Shaping a minibinder against D-alanine--poly(phosphoribitol) ligase subunit 2

A methionine, with its long, flexible, oily side chain, sat on a helix in the middle of the site studied here. The target was D-alanine--poly(phosphoribitol) ligase subunit 2 from Actinomycetes, and the binder was an 80-residue miniprotein. All structures and binding outcomes below were predictions, with no laboratory measurement behind them.

Target sequence: MTTSSNRPAPESTGDPGTVQTDLLRFLEKRTGRVWATDADVFGTGGLSSLFAMELVVHLERTYGISVRGADLRMENFRTVLQMAALVERLRPPASGGPGA

Starting binder sequence: SSKEERRRAVESMRKFYRFLKKKGLIASDDSIIAIAFRELKERIENGEKDVEYWRRFRKTLAERYGIDEEELEREEKKKR

This is the structural model for those sequences.
Amino acid sequence: MTTSSNRPAPESTGDPGTVQTDLLRFLEKRTGRVWATDADVFGTGGLSSLFAMELVVHLERTYGISVRGADLRMENFRTVLQMAALVERLRPPASGGPGA
Amino acid sequence: SSKEERRRAVESMRKFYRFLKKKGLIASDDSIIAIAFRELKERIENGEKDVEYWRRFRKTLAERYGIDEEELEREEKKKR
Repeated sequence: MTTSSNRPAPESTGDPGTVQTDLLRFLEKRTGRVWATDADVFGTGGLSSLFAMELVVHLERTYGISVRGADLRMENFRTVLQMAALVERLRPPASGGPGA
Repeated sequence: SSKEERRRAVESMRKFYRFLKKKGLIASDDSIIAIAFRELKERIENGEKDVEYWRRFRKTLAERYGIDEEELEREEKKKR
């Protein structure tokens, strides 16, 4: 938990730490390995780019987002940090709740 | 045979990839879809992956984008 210094402004609406934790758990279950949030999961991490499409489906299903077009760049899926940032960018804003 | 299955799978991959490009679903060569297609096609041609991986990958994409086989066939014929 002391590694939050990687994000100079982690206090945005939504909860990117939860997305990161979810993704780390997902990757550990699928690979049997523990991953750092900044580890390259495909290059030095050794996962096939075929697995990347499974990550896309997982993100879409879990967070109710749609990843399309230019957002399907490999770079957006290379690390847990990058995937979490993608999710936050594509998520509907939650700050405009009704009755507030 | 397995060679025949691999050849048919590669042809199916080529058709599906072309359809995705026509629909604007592959924006560039660094798209995760484009990279996965190239990797899977090469591995199937070399006998390194089962044709079943292509079937699962295609099913995933088709479900994700709402594509059915009849639509894909119709789009291919319009290209004559």

That methionine was the target's M53. Around it lay the target's nonpolar L50, A52, V56, V57, L72, M74 and F77, bordered by S48, S49, E60 and R73. The binder faced them with its second and third helices and a loop. Each mutant was made from the working design, the best so far, and compared with it. Mutated positions always belong to the binder, and the residues they touched to the target.

The first mutant changed I to W at position 32 and R to W at position 64. I32 had nestled among A52, V56, L72, M74 and F77, and R64 had formed a salt bridge with E60. Next to the working design, it was predicted to bind worse and was dropped. No reliable pose emerged. Tryptophan may have crowded the pocket, and it could not replace arginine's charge.

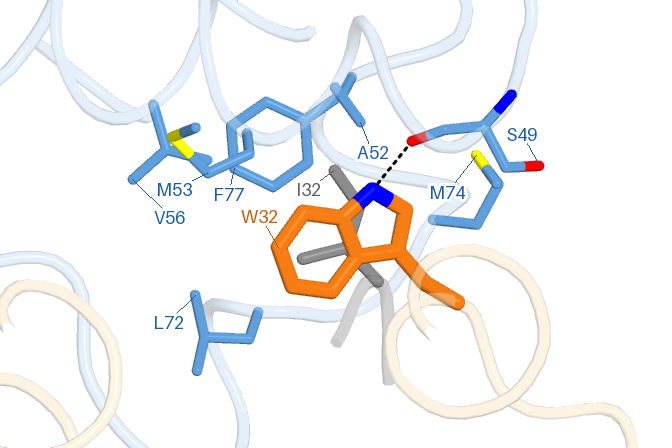
I to W at position 32 amid the target's V56, L72, M74 and F77, with the old side chain gray, the new one orange and target residues blue. Throughout, dashed lines are the polar contacts of just the one model drawn; the description keeps to bonds found in a majority of the models.

Next came D to N at position 30, I to P at 32 and E to Q at 39. D30 had paired with R73, I32 had made a backbone hydrogen bond to L72, and E39 had hydrogen-bonded to S48 and S49. These mutations produced much looser predicted binding, with no dependable pose, and were discarded. Proline was a natural suspect, since it lacks the backbone NH and strains helices.

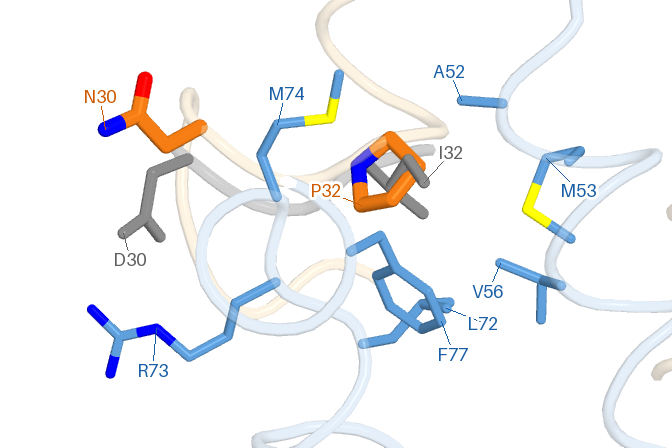
I to P at position 32 and D to N at 30, with the target's L72, R73 and M74.

Another mutant combined L to F at position 25, I to R at 32 and E to L at 39. L25 had grazed L72, I32 had occupied the nonpolar pocket, and E39 had engaged the two serines. The prediction flagged a large possible affinity loss, and the mutant was set aside. It could not be placed with confidence, perhaps because burying arginine's charge among oily groups is costly.

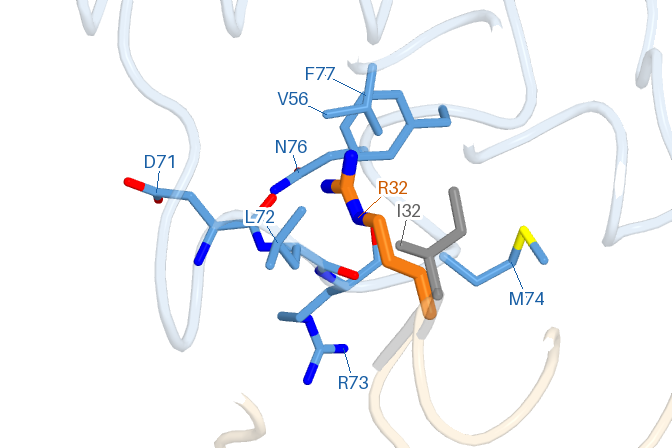
I to R at position 32, laid onto the earlier design's pose, with the target's V56, L72, M74 and F77.

L to Y at position 25, D to I at 30 and R to N at 64 altered a light touch on L72 and the salt bridges to R73 and E60. I read the prediction as a non-event for binding, and the working design stayed. Y25 made a backbone hydrogen bond with G69, I30 only brushed M74, and N64 lay against V57 while hydrogen-bonding to E60. Either the bridges contributed little or the new contacts compensated.

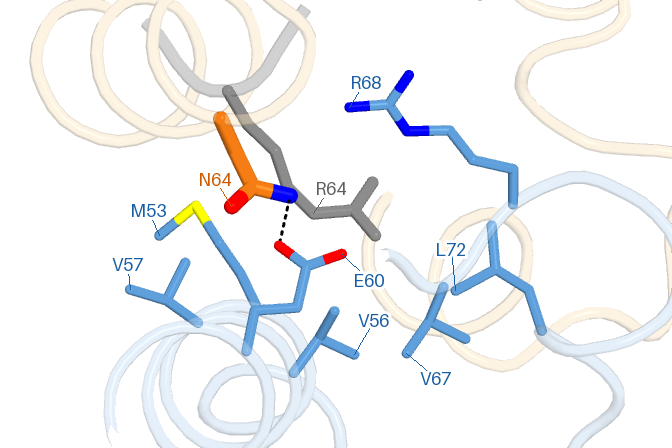
R to N at position 64, with the target's V57 and E60.

D to N at position 30 was then tried alone. The aspartate had held R73 by charge and M74 through the backbone. Predicted affinity came out even, so the aspartate remained. N30 kept the backbone bond without the salt bridge, suggesting that this charge was dispensable.

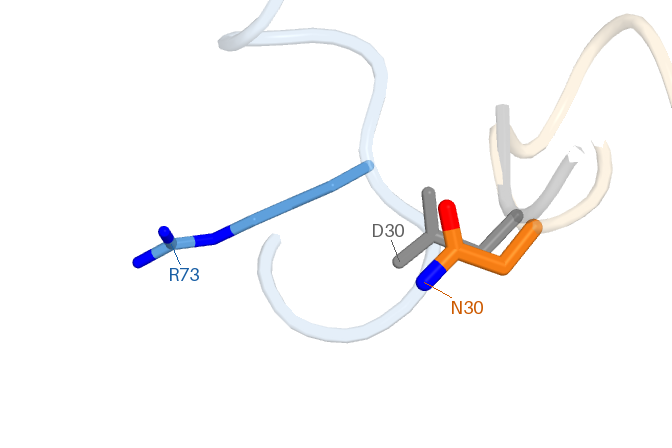
D to N at position 30, beside the target's R73.

The same D to N at position 30 was joined by I to V at 32 and F to W at 57. Besides the R73 bridge, this involved I32's pocket and F57's contact with the target's M53. Set against the working design, its computed binding was indistinguishable, and it was not adopted. V32 lost V56 but kept its other partners, and W57 still rested on M53. The pocket apparently tolerated a smaller branched hydrocarbon.

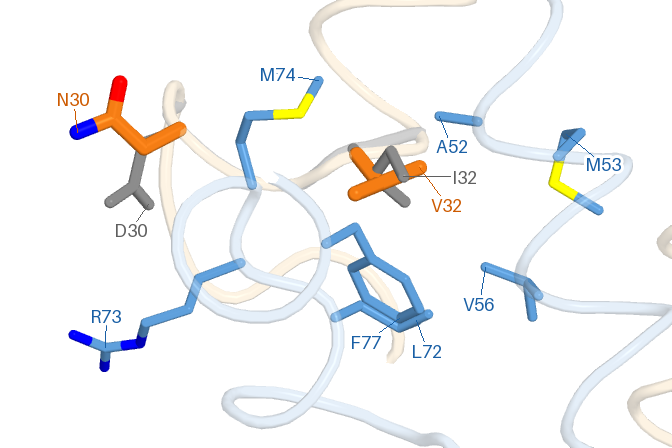
I to V at position 32 and D to N at 30, with the target's V56, L72, R73 and M74.

R to K at position 64 replaced the arginine that had leaned on E60 and paired with its charge. This mutant was predicted to bind better and became the working design. K64 kept the salt bridge and added a hydrogen bond to the backbone of V67, while the binder's I33 gained contact with the target's M53. Lysine's compact charged tip probably fitted between the two acceptors more easily.

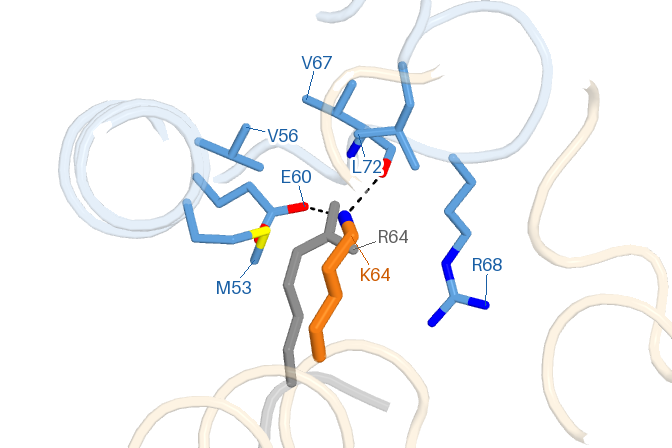
R to K at position 64, with the target's E60 and V67.

I to Y at position 32 came with A to E at 36. I32 now also touched F42, while A36 only skimmed S49 and L50. The pair produced much looser modelled binding and was rejected. No trustworthy pose was found. Tyrosine may have overfilled the pocket, and glutamate brought a charge near a largely nonpolar surface.

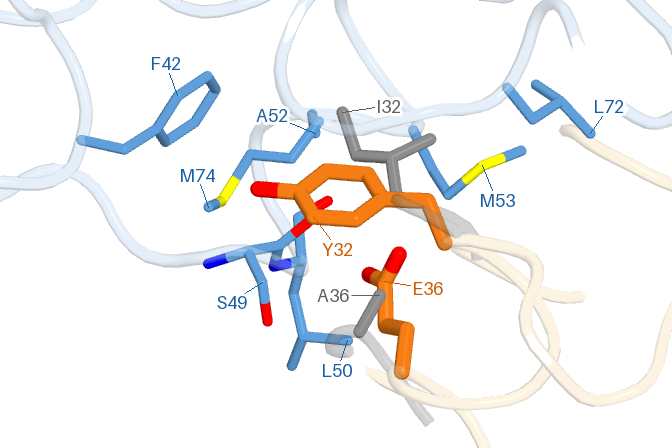
I to Y at position 32 and A to E at 36, with the target's F42, S49, L50 and M74.

The next mutant carried I to V at position 35, E to M at 39 and Y to F at 53. I35 had rested on M74, E39 had bonded to both serines, and the binder's Y53 had grazed L50. The calculation flagged a possible affinity loss, so it was dropped. V35 still met M74 and F53 settled on L50, but M39 merely brushed L47. The missing serine bonds were a plausible cause, though the binder's A27 and I33 also lost contacts.

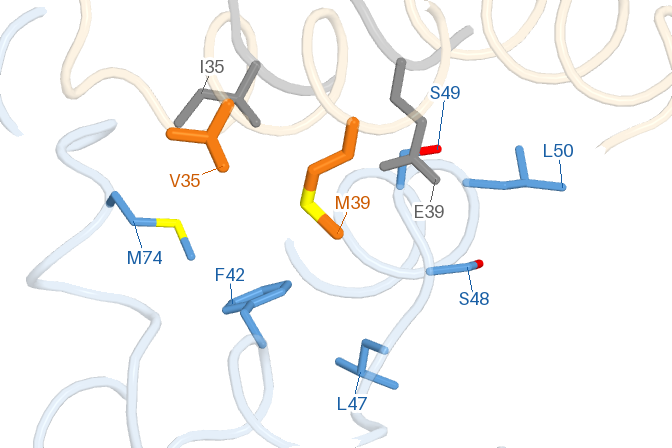
E to M at position 39 and I to V at 35, with the target's L47, S48, S49 and M74.

S to Y at position 31, L to S at 40 and E to W at 63 followed. S31 had lightly touched L72, R73 and M74, L40 had covered L50, and E63 had no steady partner. To my eye the prediction was a heavy loss for binding, and none was kept. The pose was uncertain, but serine presumably left L50 less covered, and either new ring could have interfered.

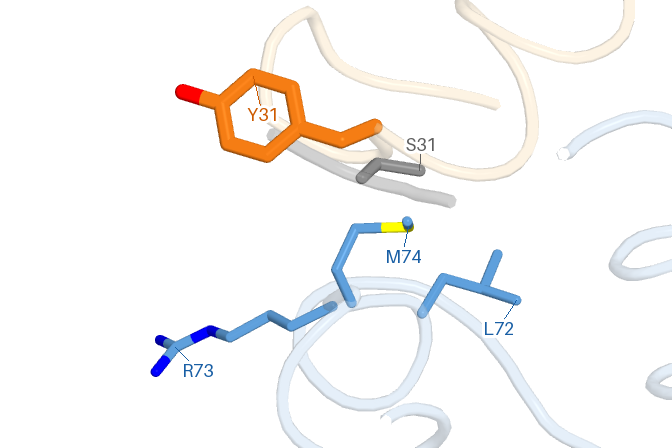
S to Y at position 31, with the target's L72, R73 and M74.

A to L at position 36, L to M at 40 and T to V at 60 were tested together. A36 had scarcely reached S49 and L50, L40 had lain on L50, and T60 on the target's M53. Predicted affinity came out ahead, and this became the working design. L36 pressed against S49, A52 and M53, M40 spanned S49 and L50, and V60 met M53, E54 and V57. Broader nonpolar coverage of this helix probably outweighed two hydrogen bonds lost by the binder's E39, although no single mutation could be credited.

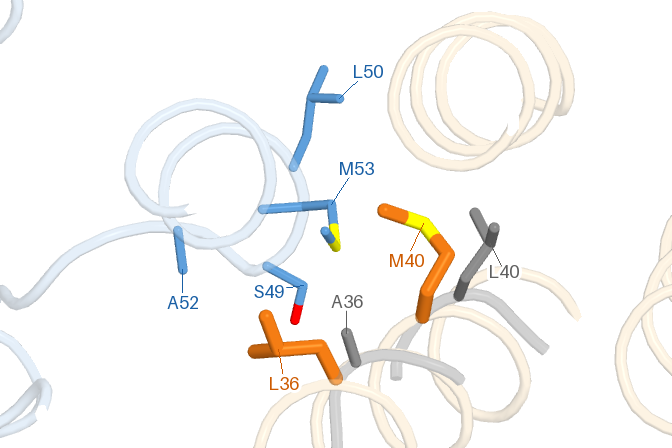
A to L at position 36 and L to M at 40, with the target's S49, L50, A52 and M53.

A to R at position 27 accompanied Y to E at 65. A27 had sat against G69, and Y65 had grazed L72. Compared with the working design, computed binding was far inferior, and both were discarded. R27 only brushed A70, and E65 only R68 and L72. The binder's D30 now lay near the target's like-charged E75, and its I33, M40 and F57 lost contacts, hinting at a shifted fit.

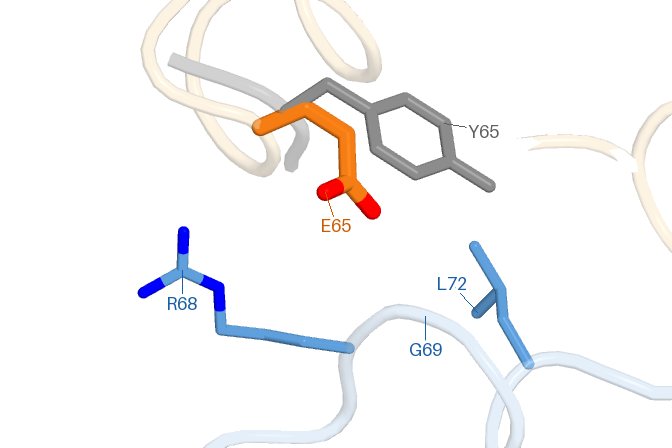
Y to E at position 65, with the old binder laid onto the new pose, near the target's R68, G69 and L72.

Then came I to E at position 32, V to F at 60 and L to I at 61. I32 had filled its pocket, while V60 and L61 had both touched the target's M53. This mutant was predicted to bind far worse and was abandoned. With no credible pose, I could only suspect a buried charge at 32 or crowding by phenylalanine.

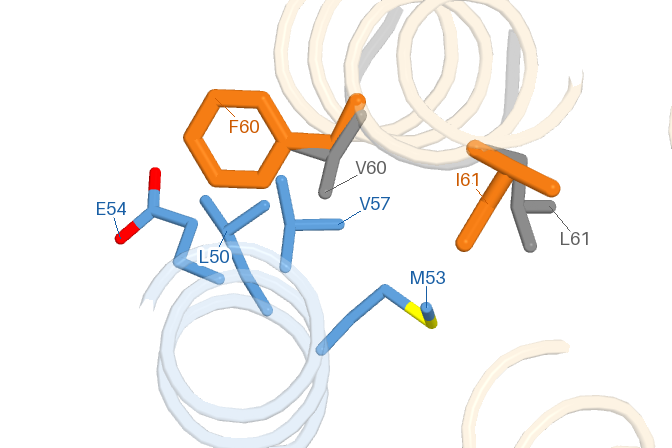
V to F at position 60 and L to I at 61, laid onto the earlier design's pose, with the target's M53, E54 and V57.

L to N at position 36 and L to A at 61 replaced two leucines touching the target's M53, the first also meeting S49 and A52. They produced much looser predicted binding and were not retained. N36 hydrogen-bonded to S49 but gave up A52 and M53, and A61 hardly reached M53. New polar bonds apparently could not repay the lost nonpolar packing.

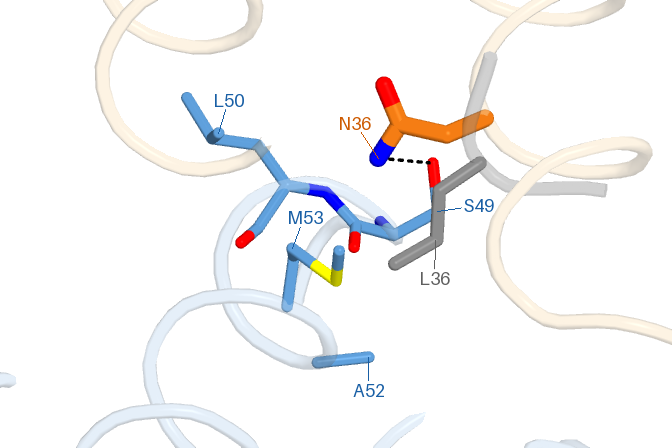
L to N at position 36, with the target's S49, A52 and M53.

I to L at position 44 changed a residue with no steady target contact. The prediction flagged a possible affinity loss, so isoleucine stayed. L44 had no lasting partner either, and the binder's K64 stopped packing against E60. The contacts did not really explain this result.

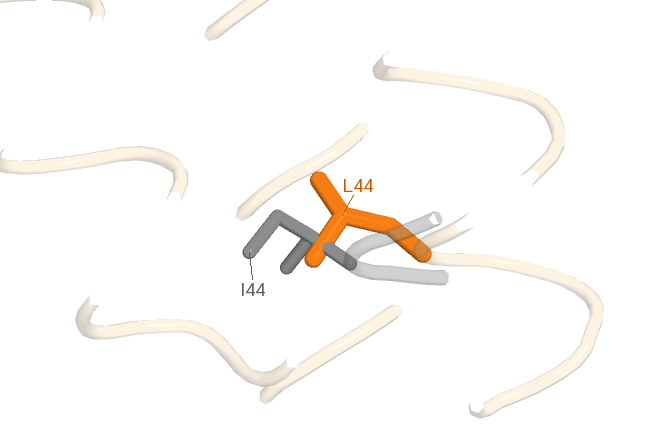
I to L at position 44, with no target residue close enough to be drawn.

M to Y at position 40 was paired with R to D at 56. M40 had covered S49 and L50, and R56 had lain along L50. I took the prediction as a large loss for binding, and the working design stood. Y40 kept only L50, D56 lost touch with the target, and the binder's E39 lost its bond to S49. A rigid ring and a short acid probably followed this surface less well than two long, flexible chains.

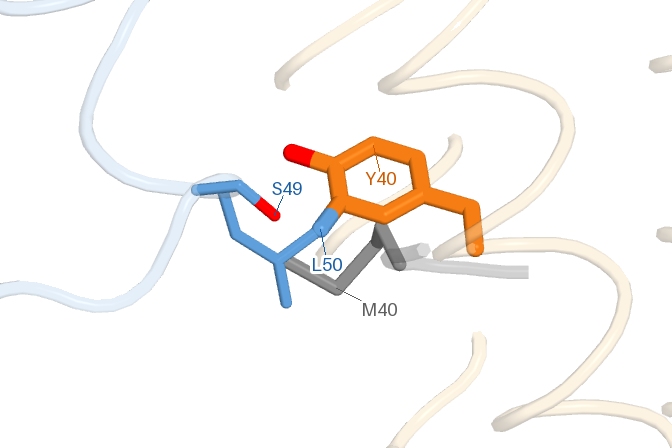
M to Y at position 40, with the target's S49 and L50.

I to V at position 33 came with Y to E at 53. I33 had touched the target's M53 and L72, and the binder's Y53 had by now settled on L50. Predicted affinity came out ahead, and both mutations entered the working design. V33 kept only M53, E53 just grazed L50, and the binder's K64 gained L72. Valine may have made room for the lysine, but the contacts explained the gain poorly.

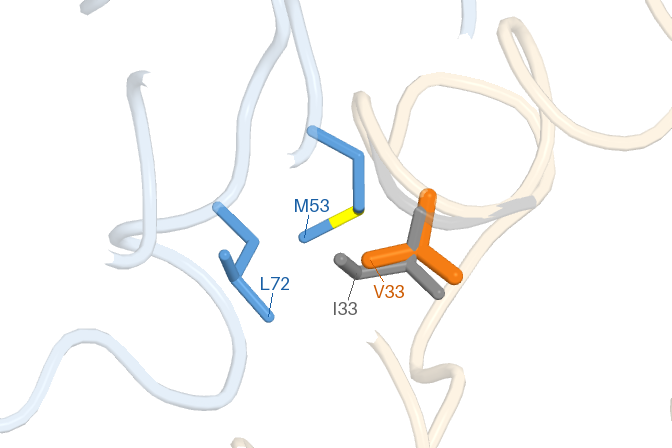
I to V at position 33, with the target's M53 and L72.

L to R at position 36, R to Q at 56 and V to S at 60 were combined. L36 had touched S49, A52 and M53, R56 had met L50, and V60 had covered M53, E54 and V57. Against the working design, modelled binding was far inferior, and the mutant was rejected. No convincing pose remained, probably because charged and polar groups replaced the hydrocarbon around the target's M53.

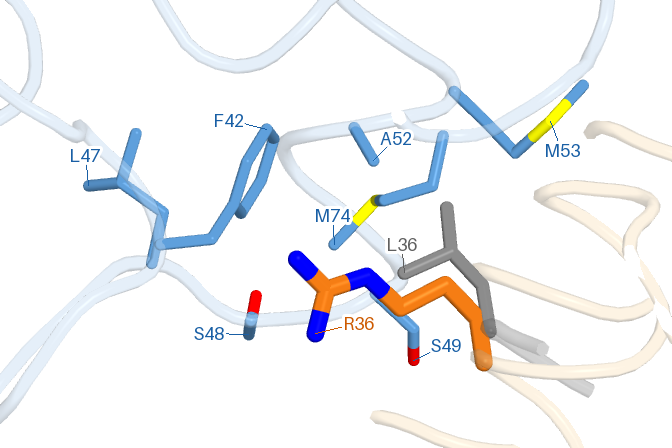
L to R at position 36, with the target's S49, A52 and M53.

The best design overall therefore carried V33, L36, M40, E53, V60 and K64. It was predicted to bind far better than the start, with a confidently modelled interface.

Final binder sequence: SSKEERRRAVESMRKFYRFLKKKGLIASDDSIVAILFREMKERIENGEKDVEEWRRFRKVLAEKYGIDEEELEREEKKKR

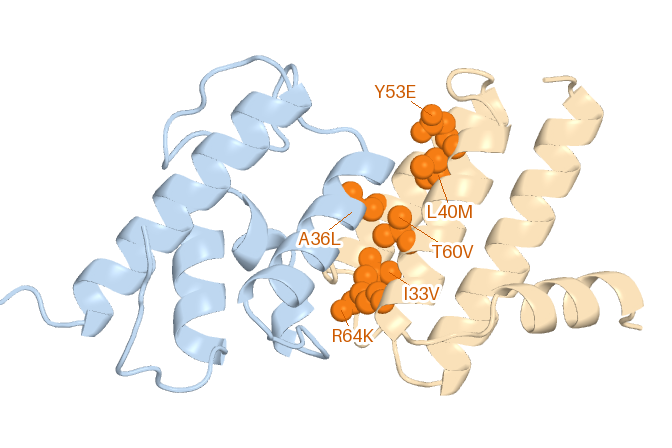
The whole final complex, with the target pale blue, the binder pale orange and side chains that differ from the start as orange spheres.

The predictions favored two nonpolar anchors. One was a branched hydrocarbon, isoleucine or valine, at binder position 32, in the pocket lined by the target's L72, M74 and F77. The other was a cover over the target's S49, L50 and M53, supplied by the binder's V33, L36, M40, F57, V60 and L61 and the long stem of R56. At the rim, they favored lysine at 64, reaching the target's E60 and V67 backbone, and keeping glutamate at 39 beside the target's S49, whereas the charge at 30 was optional. They disfavored mutants with rings, charges or proline at 32, polar residues at 36, serine or a ring at 40 or 60, or alanine at 61, though all of these were tested only alongside other mutations.